Engineer: The target is a DUF86 domain-containing protein from the Bacteroidota/Chlorobiota group. Its site is a helical surface mixing nonpolar and charged side chains, and the binder is a 71-residue minibinder.

Target sequence: MSNRDNQILLAILEAIDKIFSYVQNIKNIKEFGINNQVLDASLMNFVVIGELANKLSNEFRNEITTIDWSAIKGFRNIIAHDYFGVNTEEVWQIIHNELPKLKKEIQNIVDLNGNIQRPMF

Starting binder: MSRDEEIYERLLEALEEYPPYAWALRRIFEVNLDDSDPSEAYEAAFRLARFFAERGFPVPEEVREILEQLR

Modelled complex:
Amino acid sequence: MSNRDNQILLAILEAIDKIFSYVQNIKNIKEFGINNQVLDASLMNFVVIGELANKLSNEFRNEITTIDWSAIKGFRNIIAHDYFGVNTEEVWQIIHNELPKLKKEIQNIVDLNGNIQRPMF
Amino acid sequence: MSRDEEIYERLLEALEEYPPYAWALRRIFEVNLDDSDPSEAYEAAFRLARFFAERGFPVPEEVREILEQLR
């Protein structure tokens, strides 16, 4: 994994954590759907995540099959092309059901890279 | 200061009261910054700012005015 790919992964983690920080005090789907500032900030970071994922090398994406790269790009495209039609309930479910899984997968990859100074053997 | 750098800084200043937007712009710039040539980083940041302004995201009017000057 290149240094550039590693920096991109760290940026994706930061964008995910920003989304979590924006929603941490939102109690439910109803509050999420009427808080336009939180919704807009969350959607912006999903666009950022999609842009960052596109900048990852093809080698890296081909190596990591546990992440659905096409789903990430697809959601960014939906936001980019139909912002006013984005389903707020679906966004809430992605934030709470899918985004933690993505964070865990990326964090594991970054943690393995951080152990370079102590080789496995 | 280059014209791209001046425009980029004006965008960040216009977005000071919109921290998530300013953060997104900085992050996209930094990820695209190459030691040999910063032009791609500026282009990526301007594309993202234009995306915010043109696709229904609420942004300050100053952002739209600044982006018109890129043409």

Analyst: All the structures and binding effects here come from computation rather than measurement. Residues are the binder's unless I assign them to the target.

Engineer: Does the first step, P20R/E40N, leave the binder's affinity intact?

Analyst: No, predicted affinity drops, so the start remains the running best. P20 in helix 2 rests against target Y22 and A41, and E40 in helix 3 forms a salt bridge with target K55. The variant has no reliable pose, and either mutation could be responsible.

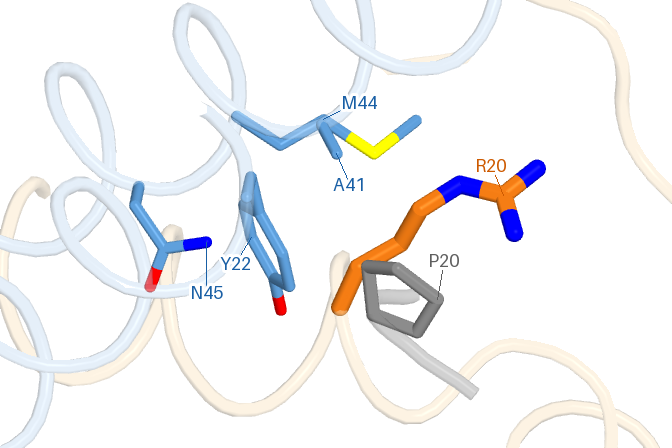
P20R overlaid on the earlier pose near target Y22 and A41, with the old side chain gray, the new one orange and target residues blue. Only one of the repeated predictions is pictured each time, with dashes for its possible hydrogen bonds; a bond that most other predictions lack is treated as absent in the text.

Engineer: Could A24N/I28M/D34L/R55A weaken the interaction?

Analyst: Unlikely; it is predicted to strengthen it, and becomes the running best. Along helix 2, N24 settles onto target V48, which alanine only grazed, M28 keeps isoleucine's contact with target E51, and L34 newly reaches target Q7. D35 gains a salt bridge to target R4. In helix 3, A55 gives up arginine's packing and hydrogen bond to target A80. Better helix 2 packing may outweigh that loss, but no mutation is isolated.

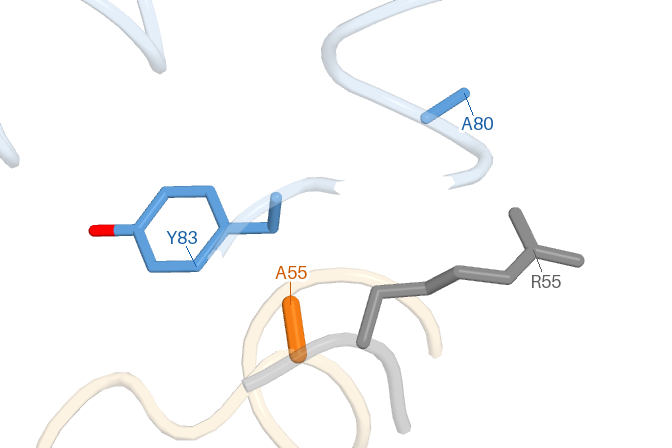
R55A beside target A80 and Y83.

Engineer: How would you characterise the impact of W23S on the bound state?

Analyst: The modelled bound state is greatly destabilised, so W23 stays. Its ring, on helix 2, lies across target E14, A15 and K18. Serine probably cannot cover the alanine and the nonpolar stems of those charged residues, and the variant cannot be placed reliably.

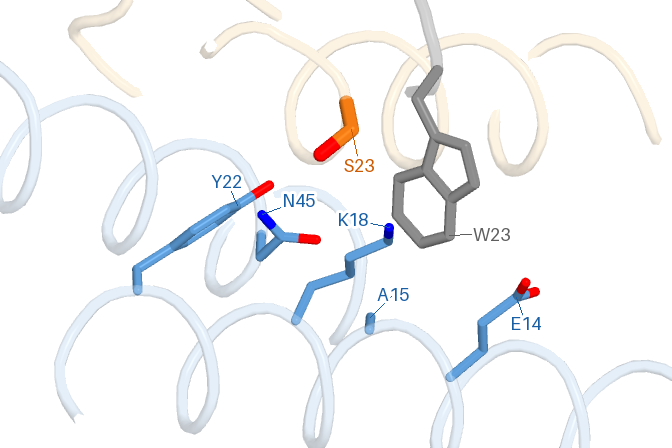
W23S overlaid on the earlier pose near target E14, A15 and K18.

Engineer: True or false: F51K would boost affinity for the target.

Analyst: True, predicted affinity goes up sharply, and K51 is carried forward. Phenylalanine in helix 3 touched target V47, I79 and A80, whereas lysine lies against target E51 and forms a salt bridge with it. Pairing that charge appears more valuable than the ring's nonpolar contacts.

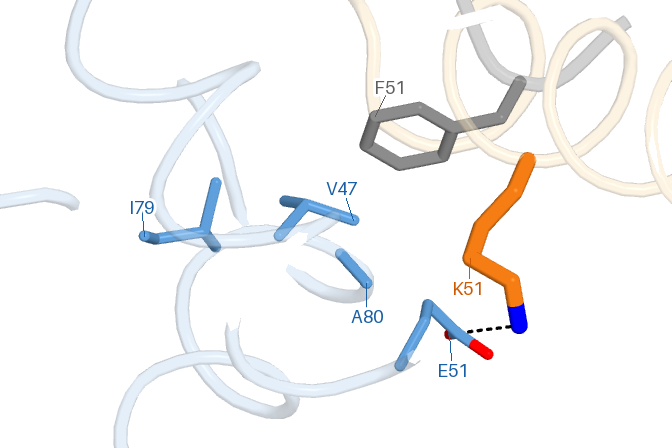
F51K among target V47, E51, I79 and A80.

Engineer: Does R27V/R50E leave affinity intact?

Analyst: Predicted affinity actually increases, and both mutations are kept. Position 27 in helix 2 trades a salt bridge with target E14 for nonpolar contact with target L52. N24 also gains target M44, and V31 gains target I8. Position 50 makes no lasting contact either way, so valine is the more obvious explanation, though a charge effect from E50 remains possible.

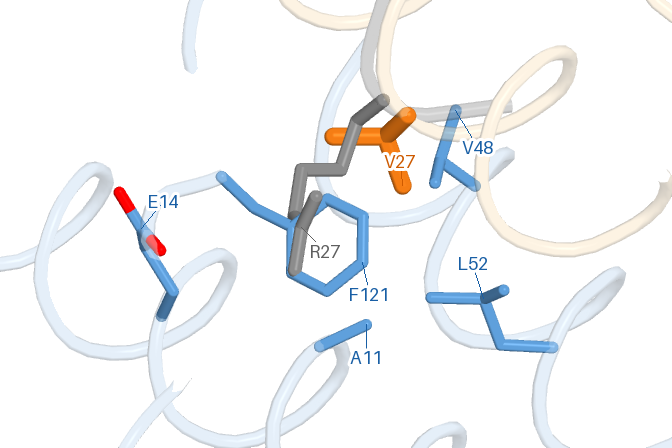
R27V near target A11, E14 and L52.

Engineer: Could Y21M weaken the interaction?

Analyst: Unlikely; it is expected to strengthen it, and M21 joins the running best. Both side chains meet target M44 from helix 2. Flexible methionine may make room for Y18, which now touches that residue too. However, V31 leaves target I8, K51 packs less against target E51, and A55 loses a backbone hydrogen bond to target Y83, so the contacts only partly explain the gain.

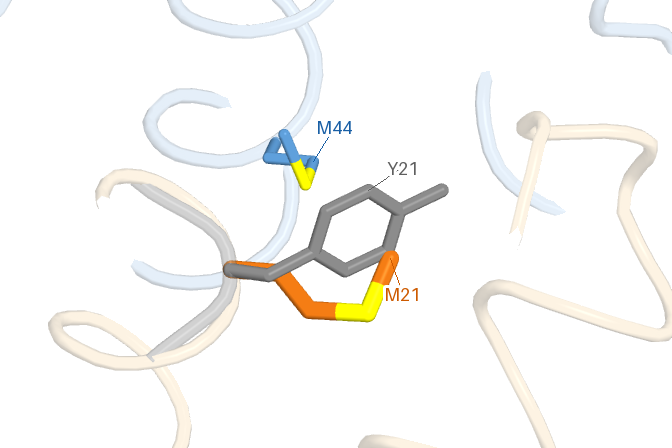
Y21M beside target M44.

Engineer: What is the impact of F52V on the bound state?

Analyst: It is strongly destabilised in the prediction, so F52 stays. The helix 3 ring spans target M44 and V47, while valine reaches only the methionine. Despite some new contacts elsewhere, Y18, P20 and F57 lose target M44, Y22 and D40 respectively. Being nonpolar seems insufficient here without the ring's reach.

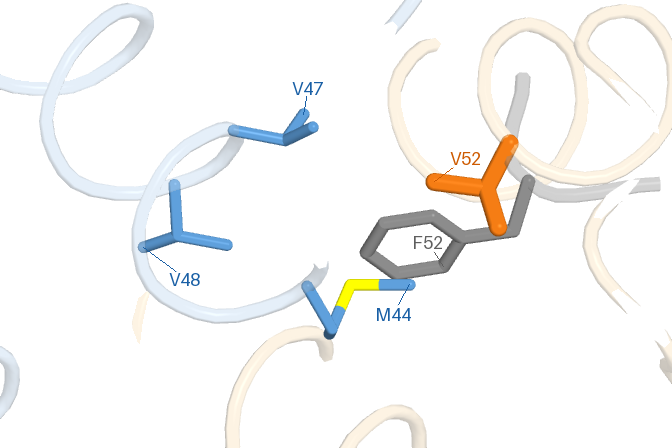
F52V beside target M44, V47 and V48.

Engineer: True or false: Y18K/W23N/F52I/A55L would boost affinity.

Analyst: False; computed affinity falls steeply, and the set is dropped. K18 loses target M44, N23 only brushes target K18, and I52 loses target V47. Where A55 touched target A80, L55 reaches target V47 and I79 and makes a backbone hydrogen bond with target Y83. That apparently cannot offset removing the aromatic rings.

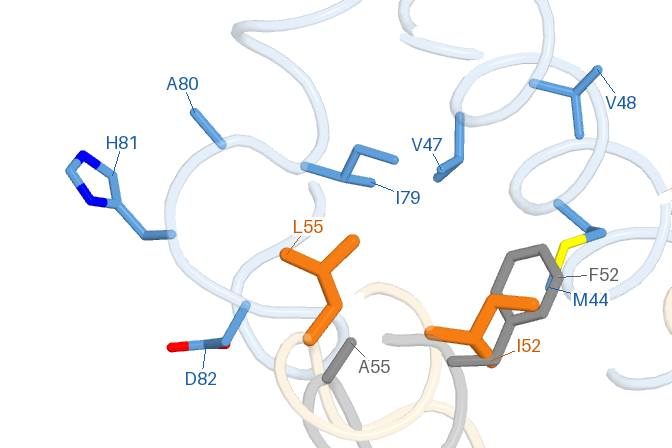
A55L and F52I near target M44, V47, I79 and A80.

Engineer: Does E68A leave affinity intact?

Analyst: Yes, predicted affinity is intact, and the running best is unchanged. Neither side chain engages the target from this helix 4 position.

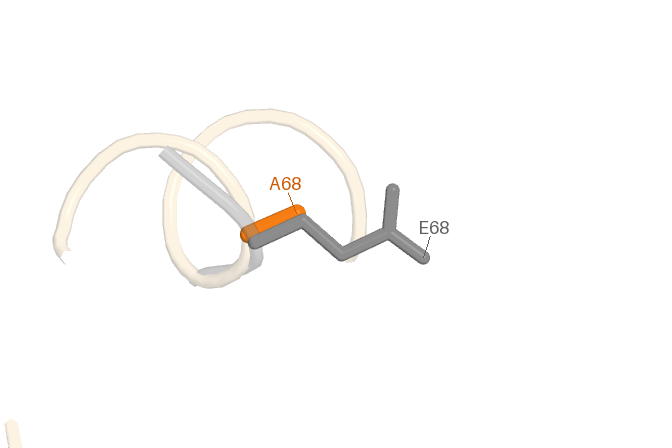
E68A, with no target residue close enough to draw.

Engineer: Could E30L/F52Y/A55R/F57V weaken the interaction?

Analyst: Yes, it is predicted to weaken it severely, and is not kept. E30 has no lasting contact, but F52 covers target M44 and V47, A55 meets target A80, and the loop residue F57 nestles among target D40, L43, M44, I79 and Y83. Shrinking F57 or crowding its neighbours could disrupt this cluster, but without a dependable pose the cause is uncertain.

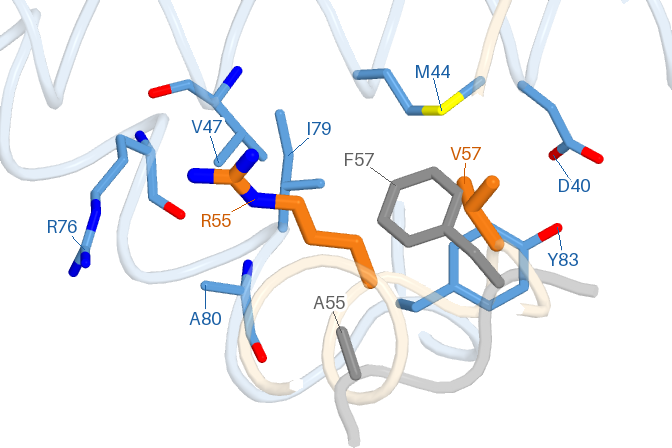
F57V and A55R overlaid on the earlier pose near target D40, M44, I79, A80 and Y83.

Engineer: How would you characterise the impact of N32S/A49G?

Analyst: The modelled bound state is about as stable, and neither mutation is adopted. Serine loses asparagine's hydrogen bond to target K55, and V31 shifts from that lysine to target I8. New packing of M28 on target K55 and L34 on target R4 may compensate. Position 49 stays out of contact.

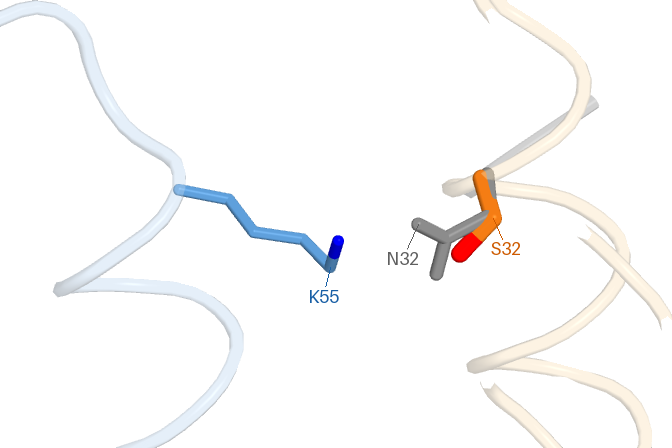
N32S beside target K55.

Engineer: True or false: E65R would boost affinity.

Analyst: False; predicted affinity stays level, and E65 remains. Neither residue contacts the target from helix 4, which probably explains why reversing the charge matters little.

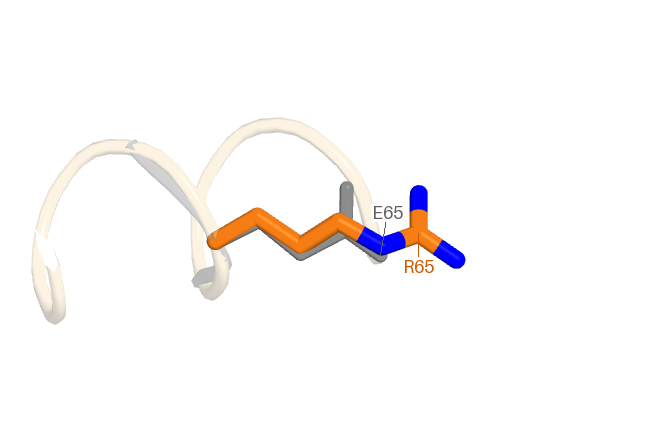
E65R, with no target residue near enough to show.

Engineer: Does Y18V leave affinity intact?

Analyst: No, predicted affinity drops sharply, so Y18 stays. Tyrosine reaches from a loop to target M44. Short, branched valine may miss that contact or distort the loop, though the variant gives no trustworthy pose to distinguish these.

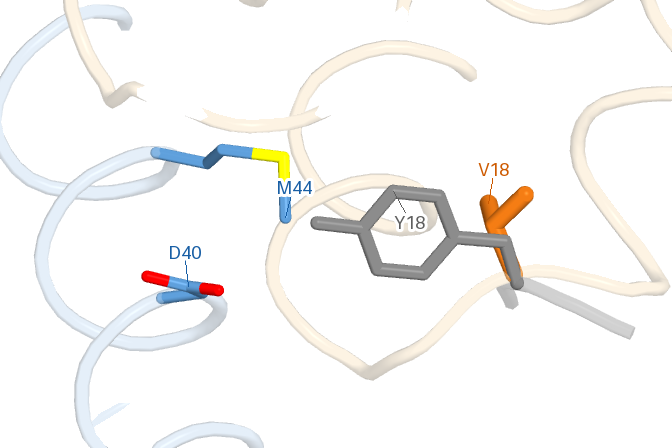
Y18V overlaid on the earlier pose near target D40 and M44.

Engineer: Could Y18L/N24A/N32V/D35N weaken the interaction?

Analyst: Yes, a large weakening is expected, and the running best stands. Besides removing the Y18 ring, the mutations remove groups that hydrogen-bond from N24 to target N45 and from N32 to target K55, plus the charge pairing D35 with target R4. No convincing pose emerges, and these losses cannot be separated.

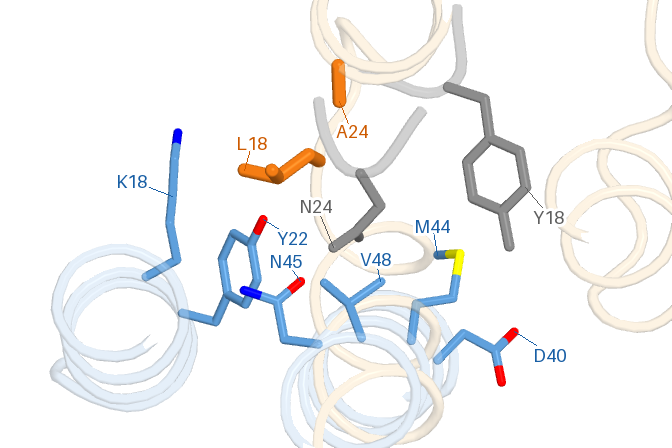
N24A and Y18L overlaid on the earlier pose near target M44, N45 and V48.

Engineer: How does N32S alone affect the bound state?

Analyst: Its predicted stability is essentially unaltered, and N32 stays. The hydrogen bond to target K55 again disappears, while V31 moves to target I8 and L34 gains target R4. That bond appears dispensable.

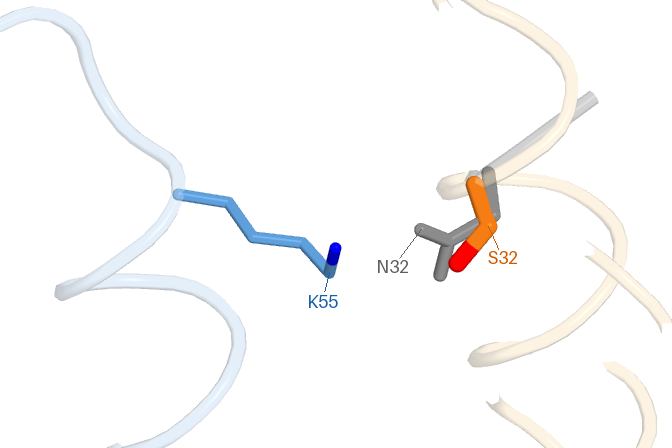
N32S alone beside target K55.

Engineer: True or false: Q69E would boost affinity.

Analyst: False; computed affinity stays level, so Q69 remains. This helix 4 position lies outside the interface with either residue. V31 gains contact with target I8, without evident benefit.

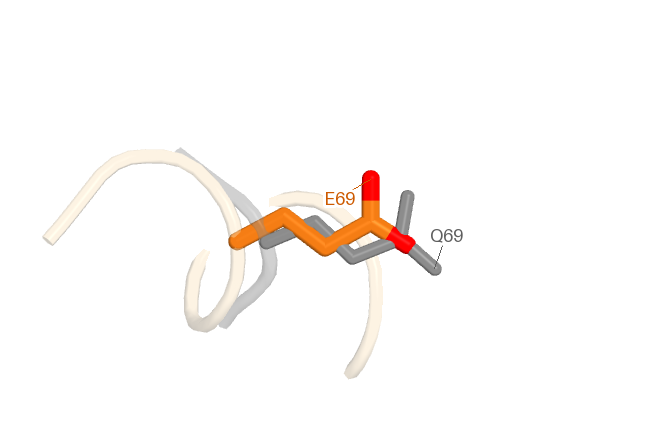
Q69E, with no target residue within drawing range.

Engineer: Which design is best overall?

Analyst: The one carrying Y21M/A24N/R27V/I28M/D34L/R50E/F51K/R55A. It is predicted to bind far better than the start, with a confidently modelled interface.

Final binder: MSRDEEIYERLLEALEEYPPMAWNLRVMFEVNLLDSDPSEAYEAAFRLAEKFAEAGFPVPEEVREILEQLR

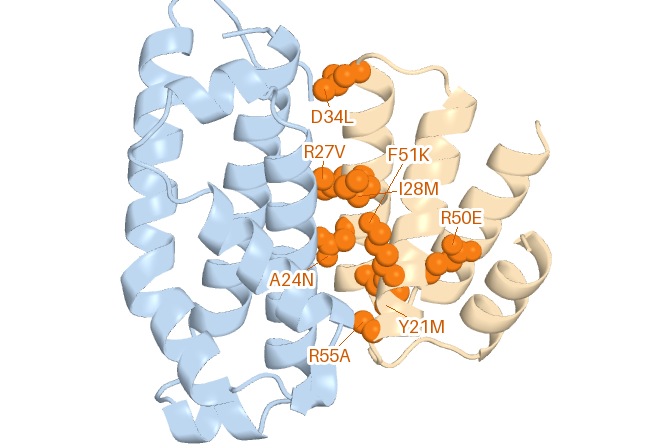
The final complex, with the target pale blue, the binder pale orange and side chains that differ from the start as orange spheres.

Engineer: What does this target want from a binder?

Analyst: The predictions favor surrounding target M44 with large side chains that offer nonpolar surface: Y18, M21, F52 and F57. They also favor a broad ring at 23, over target E14, A15 and K18, and lysine at 51 to pair with target E51. Single mutations support all of these except F57.

Evidence from combined mutations is less certain, but favors keeping P20 against target Y22, with N24 hydrogen-bonding to target N45, V27 on target L52, and D35 paired with target R4.

The predictions argue against small side chains at 18, 23 or 52. Serine at 32 and the charge changes at 65, 68 and 69 are tolerated, but bring no predicted gain.